Engineer: The target is prefoldin subunit beta from Methanosphaera sp. WGK6: MDMQQNIQEQLNQFQDVQQQAQAIAMQKQTVTLQINESKKALDELSKTSDDQDVYKTAGPLLIKTTKSDSEANLKDSIEMLEIRQKTIEKQEKRVTSKLEELQANLQSAMNQMQQ

The starting nanobody, numbered sequentially along its chain, is: QVQLQESGGGLVMTGGSLRLSCAVSGRTSSVENIAWFRQAPGKEREFVSGMRWSDGSSYSADSVKDRFTISRDKTKNTVYLQMNSLKPEDTAVYYCAASIVPLDPGDDDENDYAYWGQGTQVTVSS

Co-folded model of the target and the binder:
């Protein structure tokens, strides 16, 4: 395989992995925001008394619920989102390592062409 | 990009055998890992068997490890799943999946695989 064709193949791989990295970064941002919003909601709920009316949104509707149900649902949501966050962080590390590998391979191949 | 095409599914009697094929096309040099998943009606998709492309190291889920074998033909860019001693609970749509970043061969998280085939139906009758 000639050096120019090998460089082109590595550039194509870099582009494919970079697109995956962009998708992962967007997912990470979304999950981080969802965690922060859920934790804030849980914190505000902890400041209400047990006899206060609590409502949840269901599209255009407000539906009465309880403080205890809302706390349980928020805690479950946070736990699930934190698991997803750990998965996304692992995916991000794998993609970053692959991009670093491809960048090093491209640098090496371009150096050889100059010789 | 990477394209995957499964074949070899069909109807088979309990105790029978099938071999599934996954043809890999497009940027085949980008593939680091390939795995088989399956989804029975009304159930979540589950990992069956996986392989690291570079060295052929493999791992199969405990439920199938004595009966199913993943293998590859590098000259044809094809991955196989040999399924022996088939049982009715093996009835499912079987999917081939690929990653362009390195994974462990036993990585059972479907979200780690970016490329998927359309699936092939396997039906095991009693």
């Amino acid at each position: 395989m000639d050096m120019q064709q090998n460089i082109q193949e590595q550039l194509n791989q870099f582009q494919d992995v970079q697109q995956q990295a962009q998708a992962i970064a967007m997912q990470k941002q979304t999950v981080t925001l969802q965690i922060n919003e859920s934790k804030k909601a849980l914190d505000e709920l902890s400041k209400t008394s047990d006899d206060q009316d609590v409502y949840k949104t269901a599209g255009p509707l407000l539906i009465k619920t309880t403080k205890s149900d809302s706390e349980a649902n928020l805690k479950d949501s946070i736990e699930m989102l934190e698991i997803r966050q750990k998965t996304i962080e692992k995916q991000e590390k794998r993609v970053t390592s692959k991009l670093e590998e491809l960048q090093a391979n491209l640098q090496s191949a371009m150096n050889q062409m100059q010789q | 990009q990477v394209q995957l095409q499964e074949s070899g599914g069909g109807l088979v009697m309990t105790g029978g055998s099938l071999r599934l094929s996954c043809a890999v096309s497009g940027r085949t040099s980008s593939v680091e890992n390939i795995a088989w998943f399956r989804q029975a009606p009304g159930k979540e998709r589950e990992f069956v068997s996986g392989m690291r492309w570079s060295d052929g190291s493999s791992y199969s889920a405990d439920s199938v490890k004595d009966r199913f074998t993943i293998s590859r033909d590098k000259t044809k860019n094809t991955v196989y799943l040999q399924m022996n001693s088939l049982k009715p609970e093996d009835t499912a749509v079987y999917y081939c999946a690929a990653s362009i970043v390195p994974l462990d061969p036993g990585d059972d998280d479907e979200n780690d695989y970016a490329y998927w085939g359309q699936g092939t139906q396997v039906t095991v009758s009693s």

Analyst: All structures and binding outcomes here are computed predictions, not measurements.

Engineer: The first trial changes arginine 27 to histidine and serine 29 to glutamine, in the binder's CDR1 loop. What happens?

Analyst: Predicted affinity increases. His27 still rests against target Asn12 and Asp16, with a hydrogen bond replacing arginine's salt bridge to Asp16. Ser29 only grazed target Gln13, whereas the longer Gln29 lies against target Glu9. Binder Ser30 also gains a hydrogen bond to Asp16. Either replacement could be responsible, and both carry forward into the parent sequence.

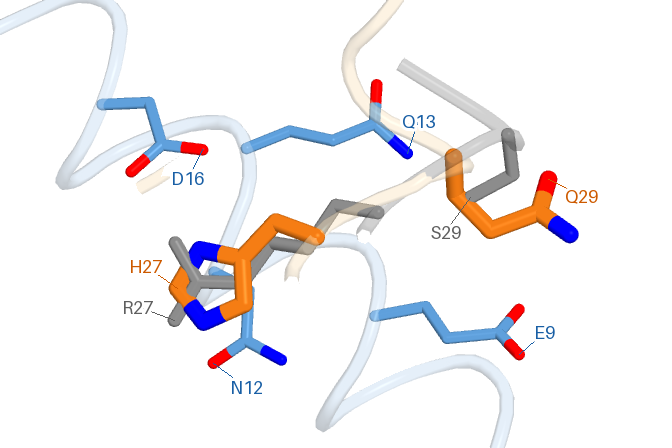
Arginine 27 to histidine and serine 29 to glutamine (old side chains gray, new orange), with target Glu9, Asn12, Gln13 and Asp16 in blue. In every panel, a dashed line is a polar contact in that particular model; a bond that most other predictions lack is treated as absent in the text.

Engineer: What about histidine 27 to arginine with serine 30 to threonine, also in CDR1?

Analyst: That comes out far behind in the prediction. Both original residues hydrogen-bond to target Asp16. Threonine keeps a hydroxyl, but the variant has no reliable placement on the target, so the cause is unclear.

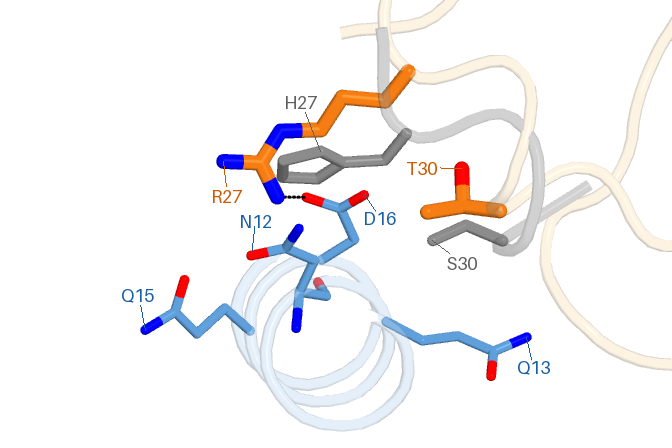
Histidine 27 to arginine and serine 30 to threonine, near target Asn12 and Asp16.

Engineer: And aspartate 109 to asparagine with asparagine 111 to serine, in CDR3?

Analyst: The pair is predicted to be beneficial and joins the parent sequence. Position 109 loses its charge but only brushes target Thr87 either way. Ser111 keeps the backbone hydrogen bond to target Gln91 and adds one through its side chain. That may explain the gain, though neither replacement is tested alone.

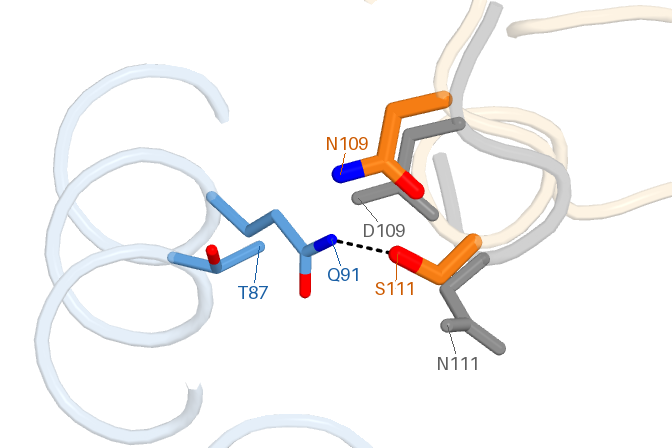
Aspartate 109 to asparagine and asparagine 111 to serine, with target Thr87 and Gln91.

Engineer: How does serine 30 to arginine fare with isoleucine 100 to valine in CDR3?

Analyst: Predicted affinity decreases sharply, and no dependable complex emerges. Arginine could pair with target Asp16 but may be too large for serine's place. Valine shortens a side chain that lies against target Asp16, Val17 and Gln20.

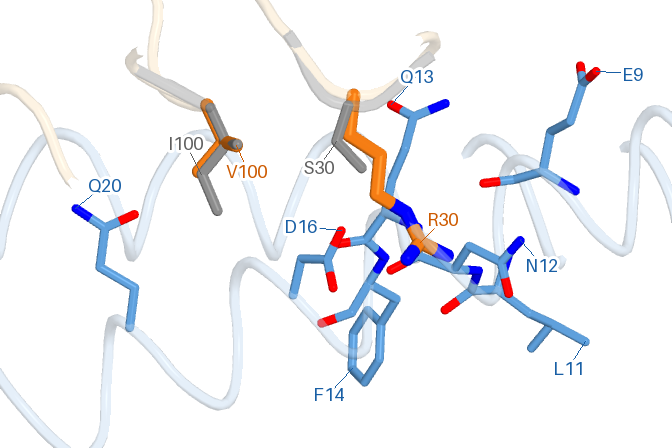
Serine 30 to arginine and isoleucine 100 to valine, overlaid on the parent pose near target Asp16 and Gln20.

Engineer: Serine 30 to glutamate, with leucine 103 to alanine in CDR3?

Analyst: This is computed to be highly unfavorable, with the binding position unresolved. Glutamate would put a negative charge where serine bonds to target Asp16, and alanine probably cannot reproduce leucine's packing against target Arg94.

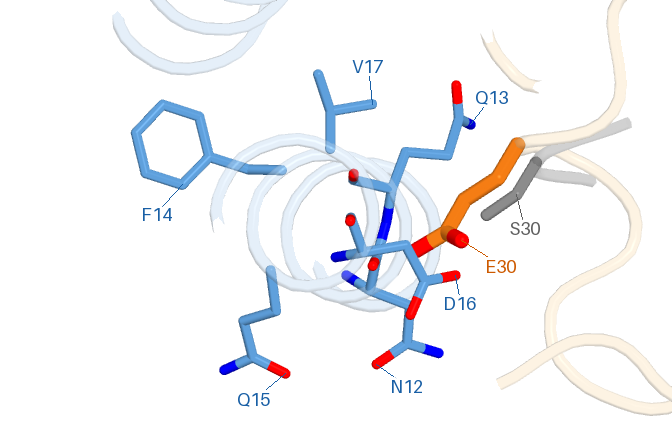
Serine 30 to glutamate, overlaid on the parent pose near target Gln13 and Asp16.

Engineer: What follows from glutamine 29 to tyrosine and isoleucine 100 to histidine?

Analyst: The predicted effect is strongly negative. Tyr29 keeps contact with target Glu9 and adds packing and a hydrogen bond to target Asn12. His100 still meets target Asp16 and Val17, while its backbone and binder Ser99 bond to target Gln20. However, binder Val101 loses target Lys98, Leu103 loses target Arg94, and Ser111 loses its backbone bond to target Gln91. Gains on one helix seem to cost the fit on the other.

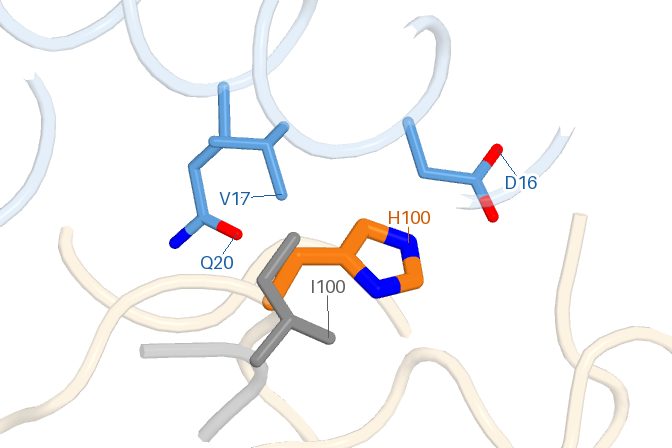
Isoleucine 100 to histidine, with target Asp16, Val17 and Gln20.

Engineer: Within CDR3, what about isoleucine 100 to threonine and aspartate 112 to proline?

Analyst: They are predicted to be severely deleterious, leaving no trustworthy pose. Threonine offers less nonpolar surface than isoleucine. Proline removes the carboxylate that forms a salt bridge with target Arg94, at a position that also hydrogen-bonds to target Gln91, and it may distort the loop.

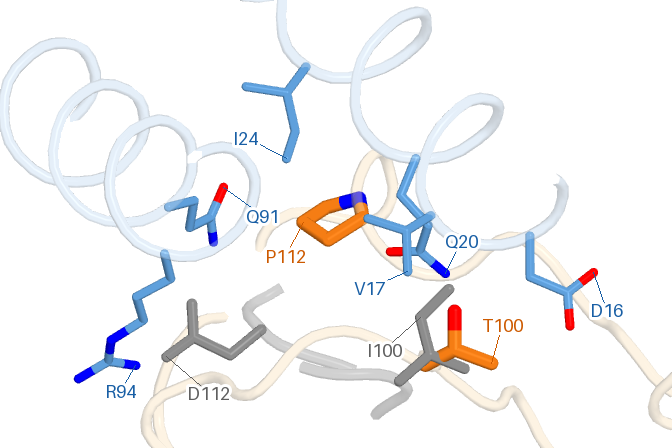
Isoleucine 100 to threonine and aspartate 112 to proline, with target Val17, Gln20, Gln91 and Arg94.

Engineer: And aspartate 107 to serine with tyrosine 115 to phenylalanine, in the same loop?

Analyst: Predicted affinity decreases greatly, and the binder's placement is uncertain. Serine cannot keep Asp107's salt bridge to target Arg94. Tyr115 only skims target Asp16, though its hydroxyl could matter within the binder.

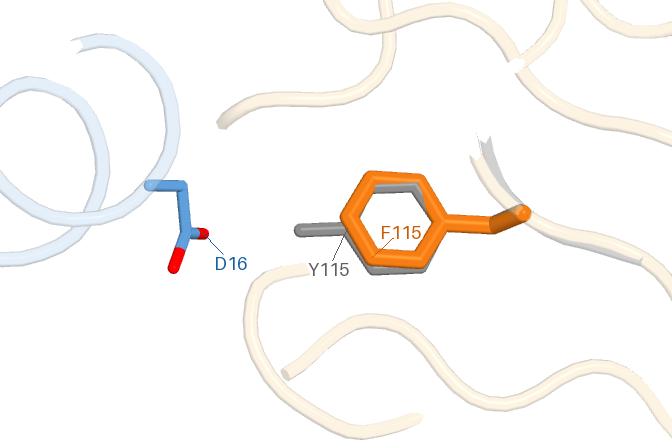
Tyrosine 115 to phenylalanine, overlaid on the parent pose beside target Asp16.

Engineer: What do isoleucine 100 to proline and aspartate 107 to lysine do?

Analyst: They come out far behind in the prediction. Pro100 retains target Asp16 and Val17 but loses Gln20. Lys107, now charged like its former partner, target Arg94, finds no stable contact. Binder Asp104 takes over that salt bridge, yet Val101, Leu103 and Ser111 lose the same contacts as in the His100 variant. A substitute bridge apparently isn't enough.

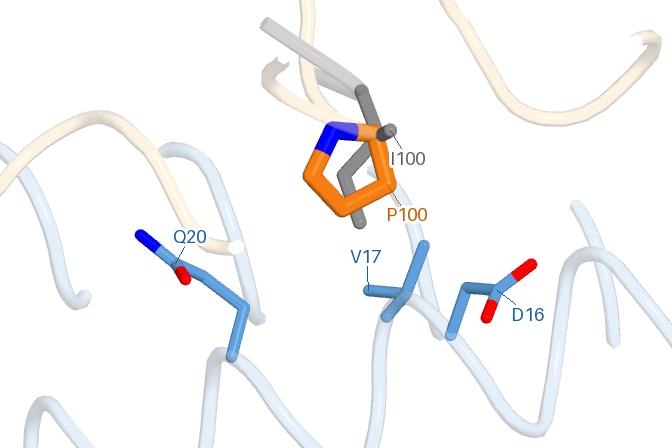
Isoleucine 100 to proline, with target Asp16, Val17 and Gln20.

Engineer: How about proline 102 to tyrosine and serine 111 to glutamine, both in CDR3?

Analyst: The pair is computed to be very unfavorable, without a convincing complex. Pro102 hardly touches target Arg94 and Lys98, so its role may be to shape the loop. Glutamine may be too long to reproduce serine's bond to target Gln91.

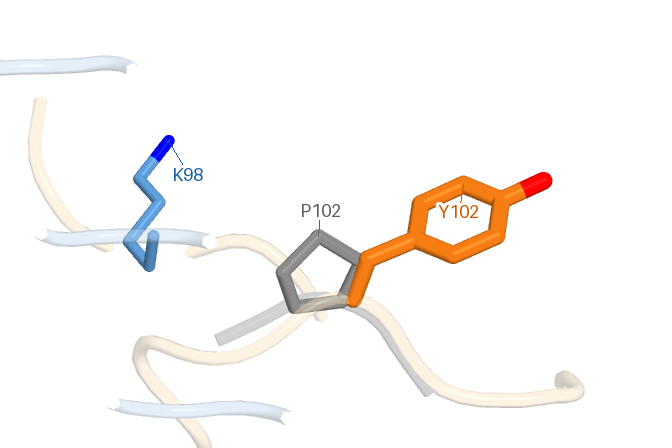
Proline 102 to tyrosine, overlaid on the parent pose beside target Lys98.

Engineer: Histidine 27 to glutamine, with serine 111 to glutamate?

Analyst: The predicted effect is large and negative, and the pose is unreliable. Glutamine can hydrogen-bond but lacks histidine's flat ring for packing against target Asn12 and Asp16. Glutamate adds length and charge where a small hydroxyl meets target Gln91.

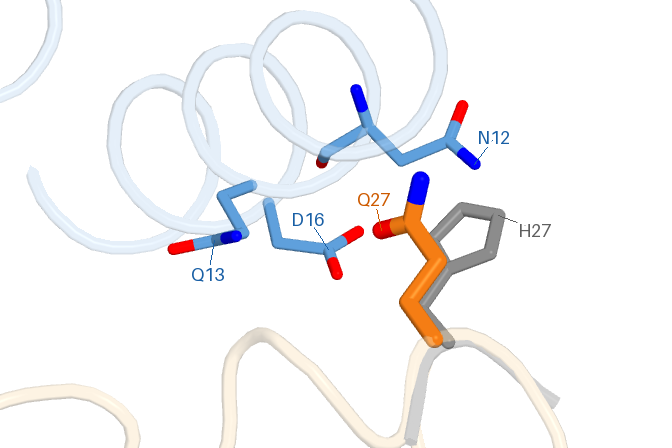
Histidine 27 to glutamine, overlaid on the parent pose near target Asn12 and Asp16.

Engineer: What happens with valine 101 to aspartate and leucine 103 to glutamine in CDR3?

Analyst: Predicted affinity decreases steeply, with no settled binding mode. Val101 sits against target Arg94, Val95 and Lys98, and Leu103 against Arg94. Although positively charged, arginine and lysine have long hydrocarbon stems, which may favor nonpolar partners here.

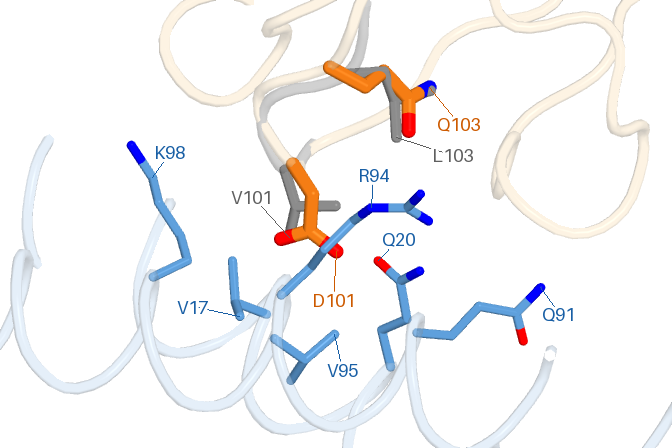
Valine 101 to aspartate and leucine 103 to glutamine, overlaid on the parent pose near target Arg94, Val95 and Lys98.

Engineer: In CDR1, what about serine 30 to lysine and glutamate 32 to aspartate?

Analyst: These are predicted to be strongly deleterious, and the binder cannot be placed reliably. Lysine may crowd serine's site beside target Asp16 despite its complementary charge. Aspartate may be too short to preserve Glu32's salt bridge with target Lys98.

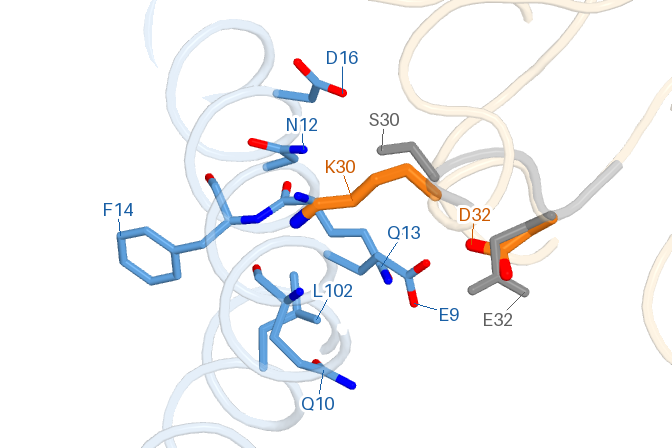
Serine 30 to lysine and glutamate 32 to aspartate, overlaid on the parent pose near target Asp16 and Leu102.

Engineer: And serine 30 to glycine with tyrosine 115 to proline?

Analyst: The variant comes out far behind in the prediction, lacking a credible pose. Glycine removes the hydroxyl that bonds to target Asp16, while proline may strain the base of CDR3.

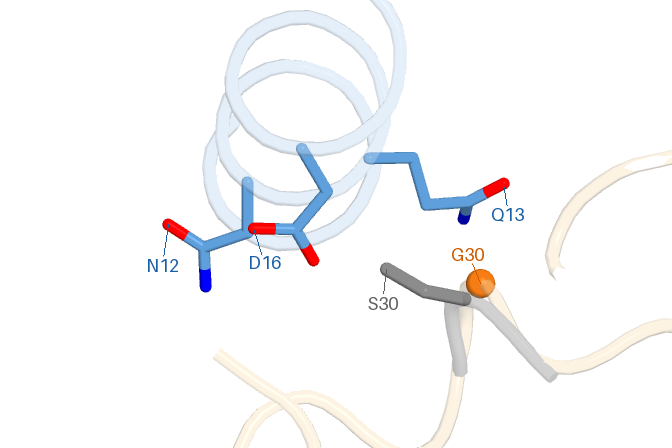
Serine 30 to glycine, overlaid on the parent pose near target Asn12, Gln13 and Asp16.

Engineer: Serine 30 to isoleucine, with serine 111 to aspartate?

Analyst: That is computed to be highly unfavorable, with no clear docking arrangement. Isoleucine's side chain cannot hydrogen-bond to target Asp16. Aspartate could accept a bond from target Gln91, but cannot donate one as serine can.

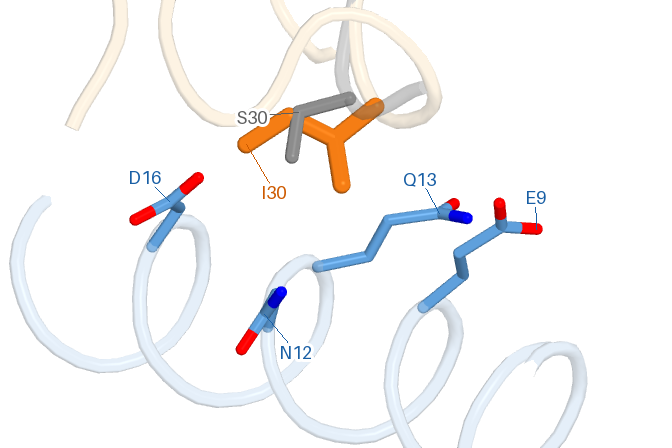
Serine 30 to isoleucine, overlaid on the parent pose near target Gln13 and Asp16.

Engineer: How do valine 101 to alanine and proline 102 to histidine fare?

Analyst: Predicted affinity decreases greatly, and the complex is poorly defined. Alanine would cover less of target Arg94, Val95 and Lys98, and losing proline may loosen the loop.

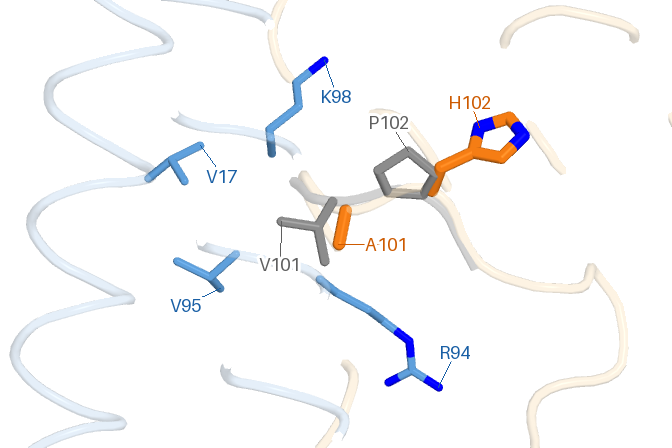
Valine 101 to alanine and proline 102 to histidine, overlaid on the parent pose near target Arg94, Val95 and Lys98.

Engineer: What about serine 30 to glutamate with aspartate 112 to alanine?

Analyst: The predicted effect is strongly negative, again without a reliable pose. Glutamate may repel target Asp16, and alanine cannot supply Asp112's bonds to target Gln91 and Arg94. Both Glu30 variants carry another replacement, so its own cost is unknown.

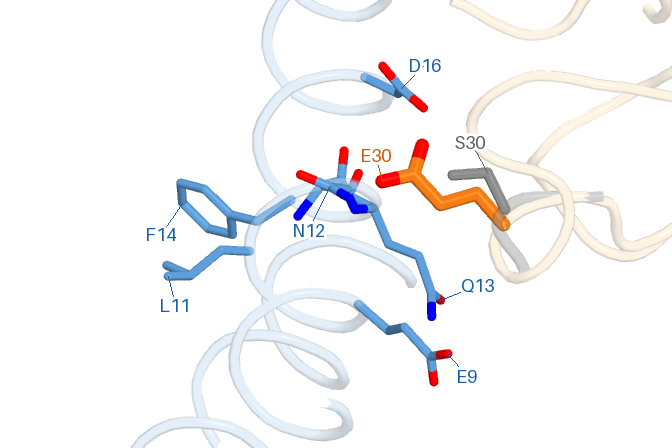
Serine 30 to glutamate, overlaid on the parent pose near target Glu9, Gln13 and Asp16.

Engineer: And histidine 27 to arginine with glutamine 29 to serine?

Analyst: Restoring these starting residues is predicted to be strongly deleterious. Arg27 regains its salt bridge to target Asp16, but binder Ser30 and the backbone of binder Gln1 lose their hydrogen bonds to it. Ser29 only grazes target Glu9 and Gln13. Several neutral partners may suit Asp16 better than one arginine, though the lost Gln29 packing could also matter.

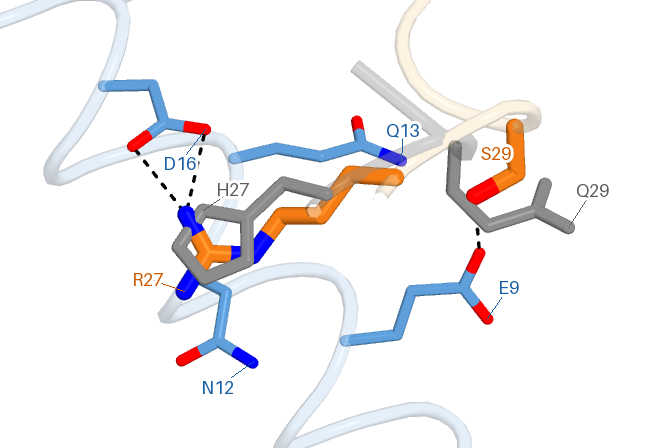
Histidine 27 to arginine and glutamine 29 to serine, with target Glu9, Asn12, Gln13 and Asp16.

Engineer: Which design is best overall?

Analyst: The parent sequence carrying His27, Gln29, Asn109 and Ser111 comes out far ahead of the start in the prediction, with a confidently modelled interface: QVQLQESGGGLVMTGGSLRLSCAVSGHTQSVENIAWFRQAPGKEREFVSGMRWSDGSSYSADSVKDRFTISRDKTKNTVYLQMNSLKPEDTAVYYCAASIVPLDPGDDNESDYAYWGQGTQVTVSS

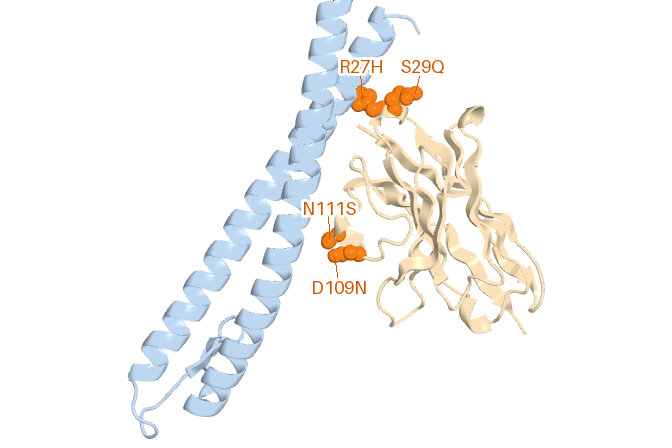
The whole final complex, target pale blue and binder pale orange, with side chains that differ from the start as orange spheres.

Engineer: What does this target want from a binder?

Analyst: The predictions favor holding two helical patches at once. Around target Asp16, they favor neutral hydrogen-bonding partners: binder His27, a small Ser30 and the backbone of framework Gln1. Nearby, Gln29 reaches target Glu9, and hydrophobic Ile100 spans target Asp16, Val17 and Gln20.

On the other patch, they favor nonpolar Val101 and Leu103 against the target's Arg94 region, acidic Asp107 and Asp112 paired with Arg94, and Glu32 paired with target Lys98. Ser111 and Asp112 supply hydrogen bonds to target Gln91.

They argue against bulk or charge at binder position 30, smaller or polar residues at 100, 101 and 103, replacing Pro102, removing the acidic partners, and gaining contacts on one helix at the other's expense. Because every trial pairs two replacements, each preference at a single position remains an inference.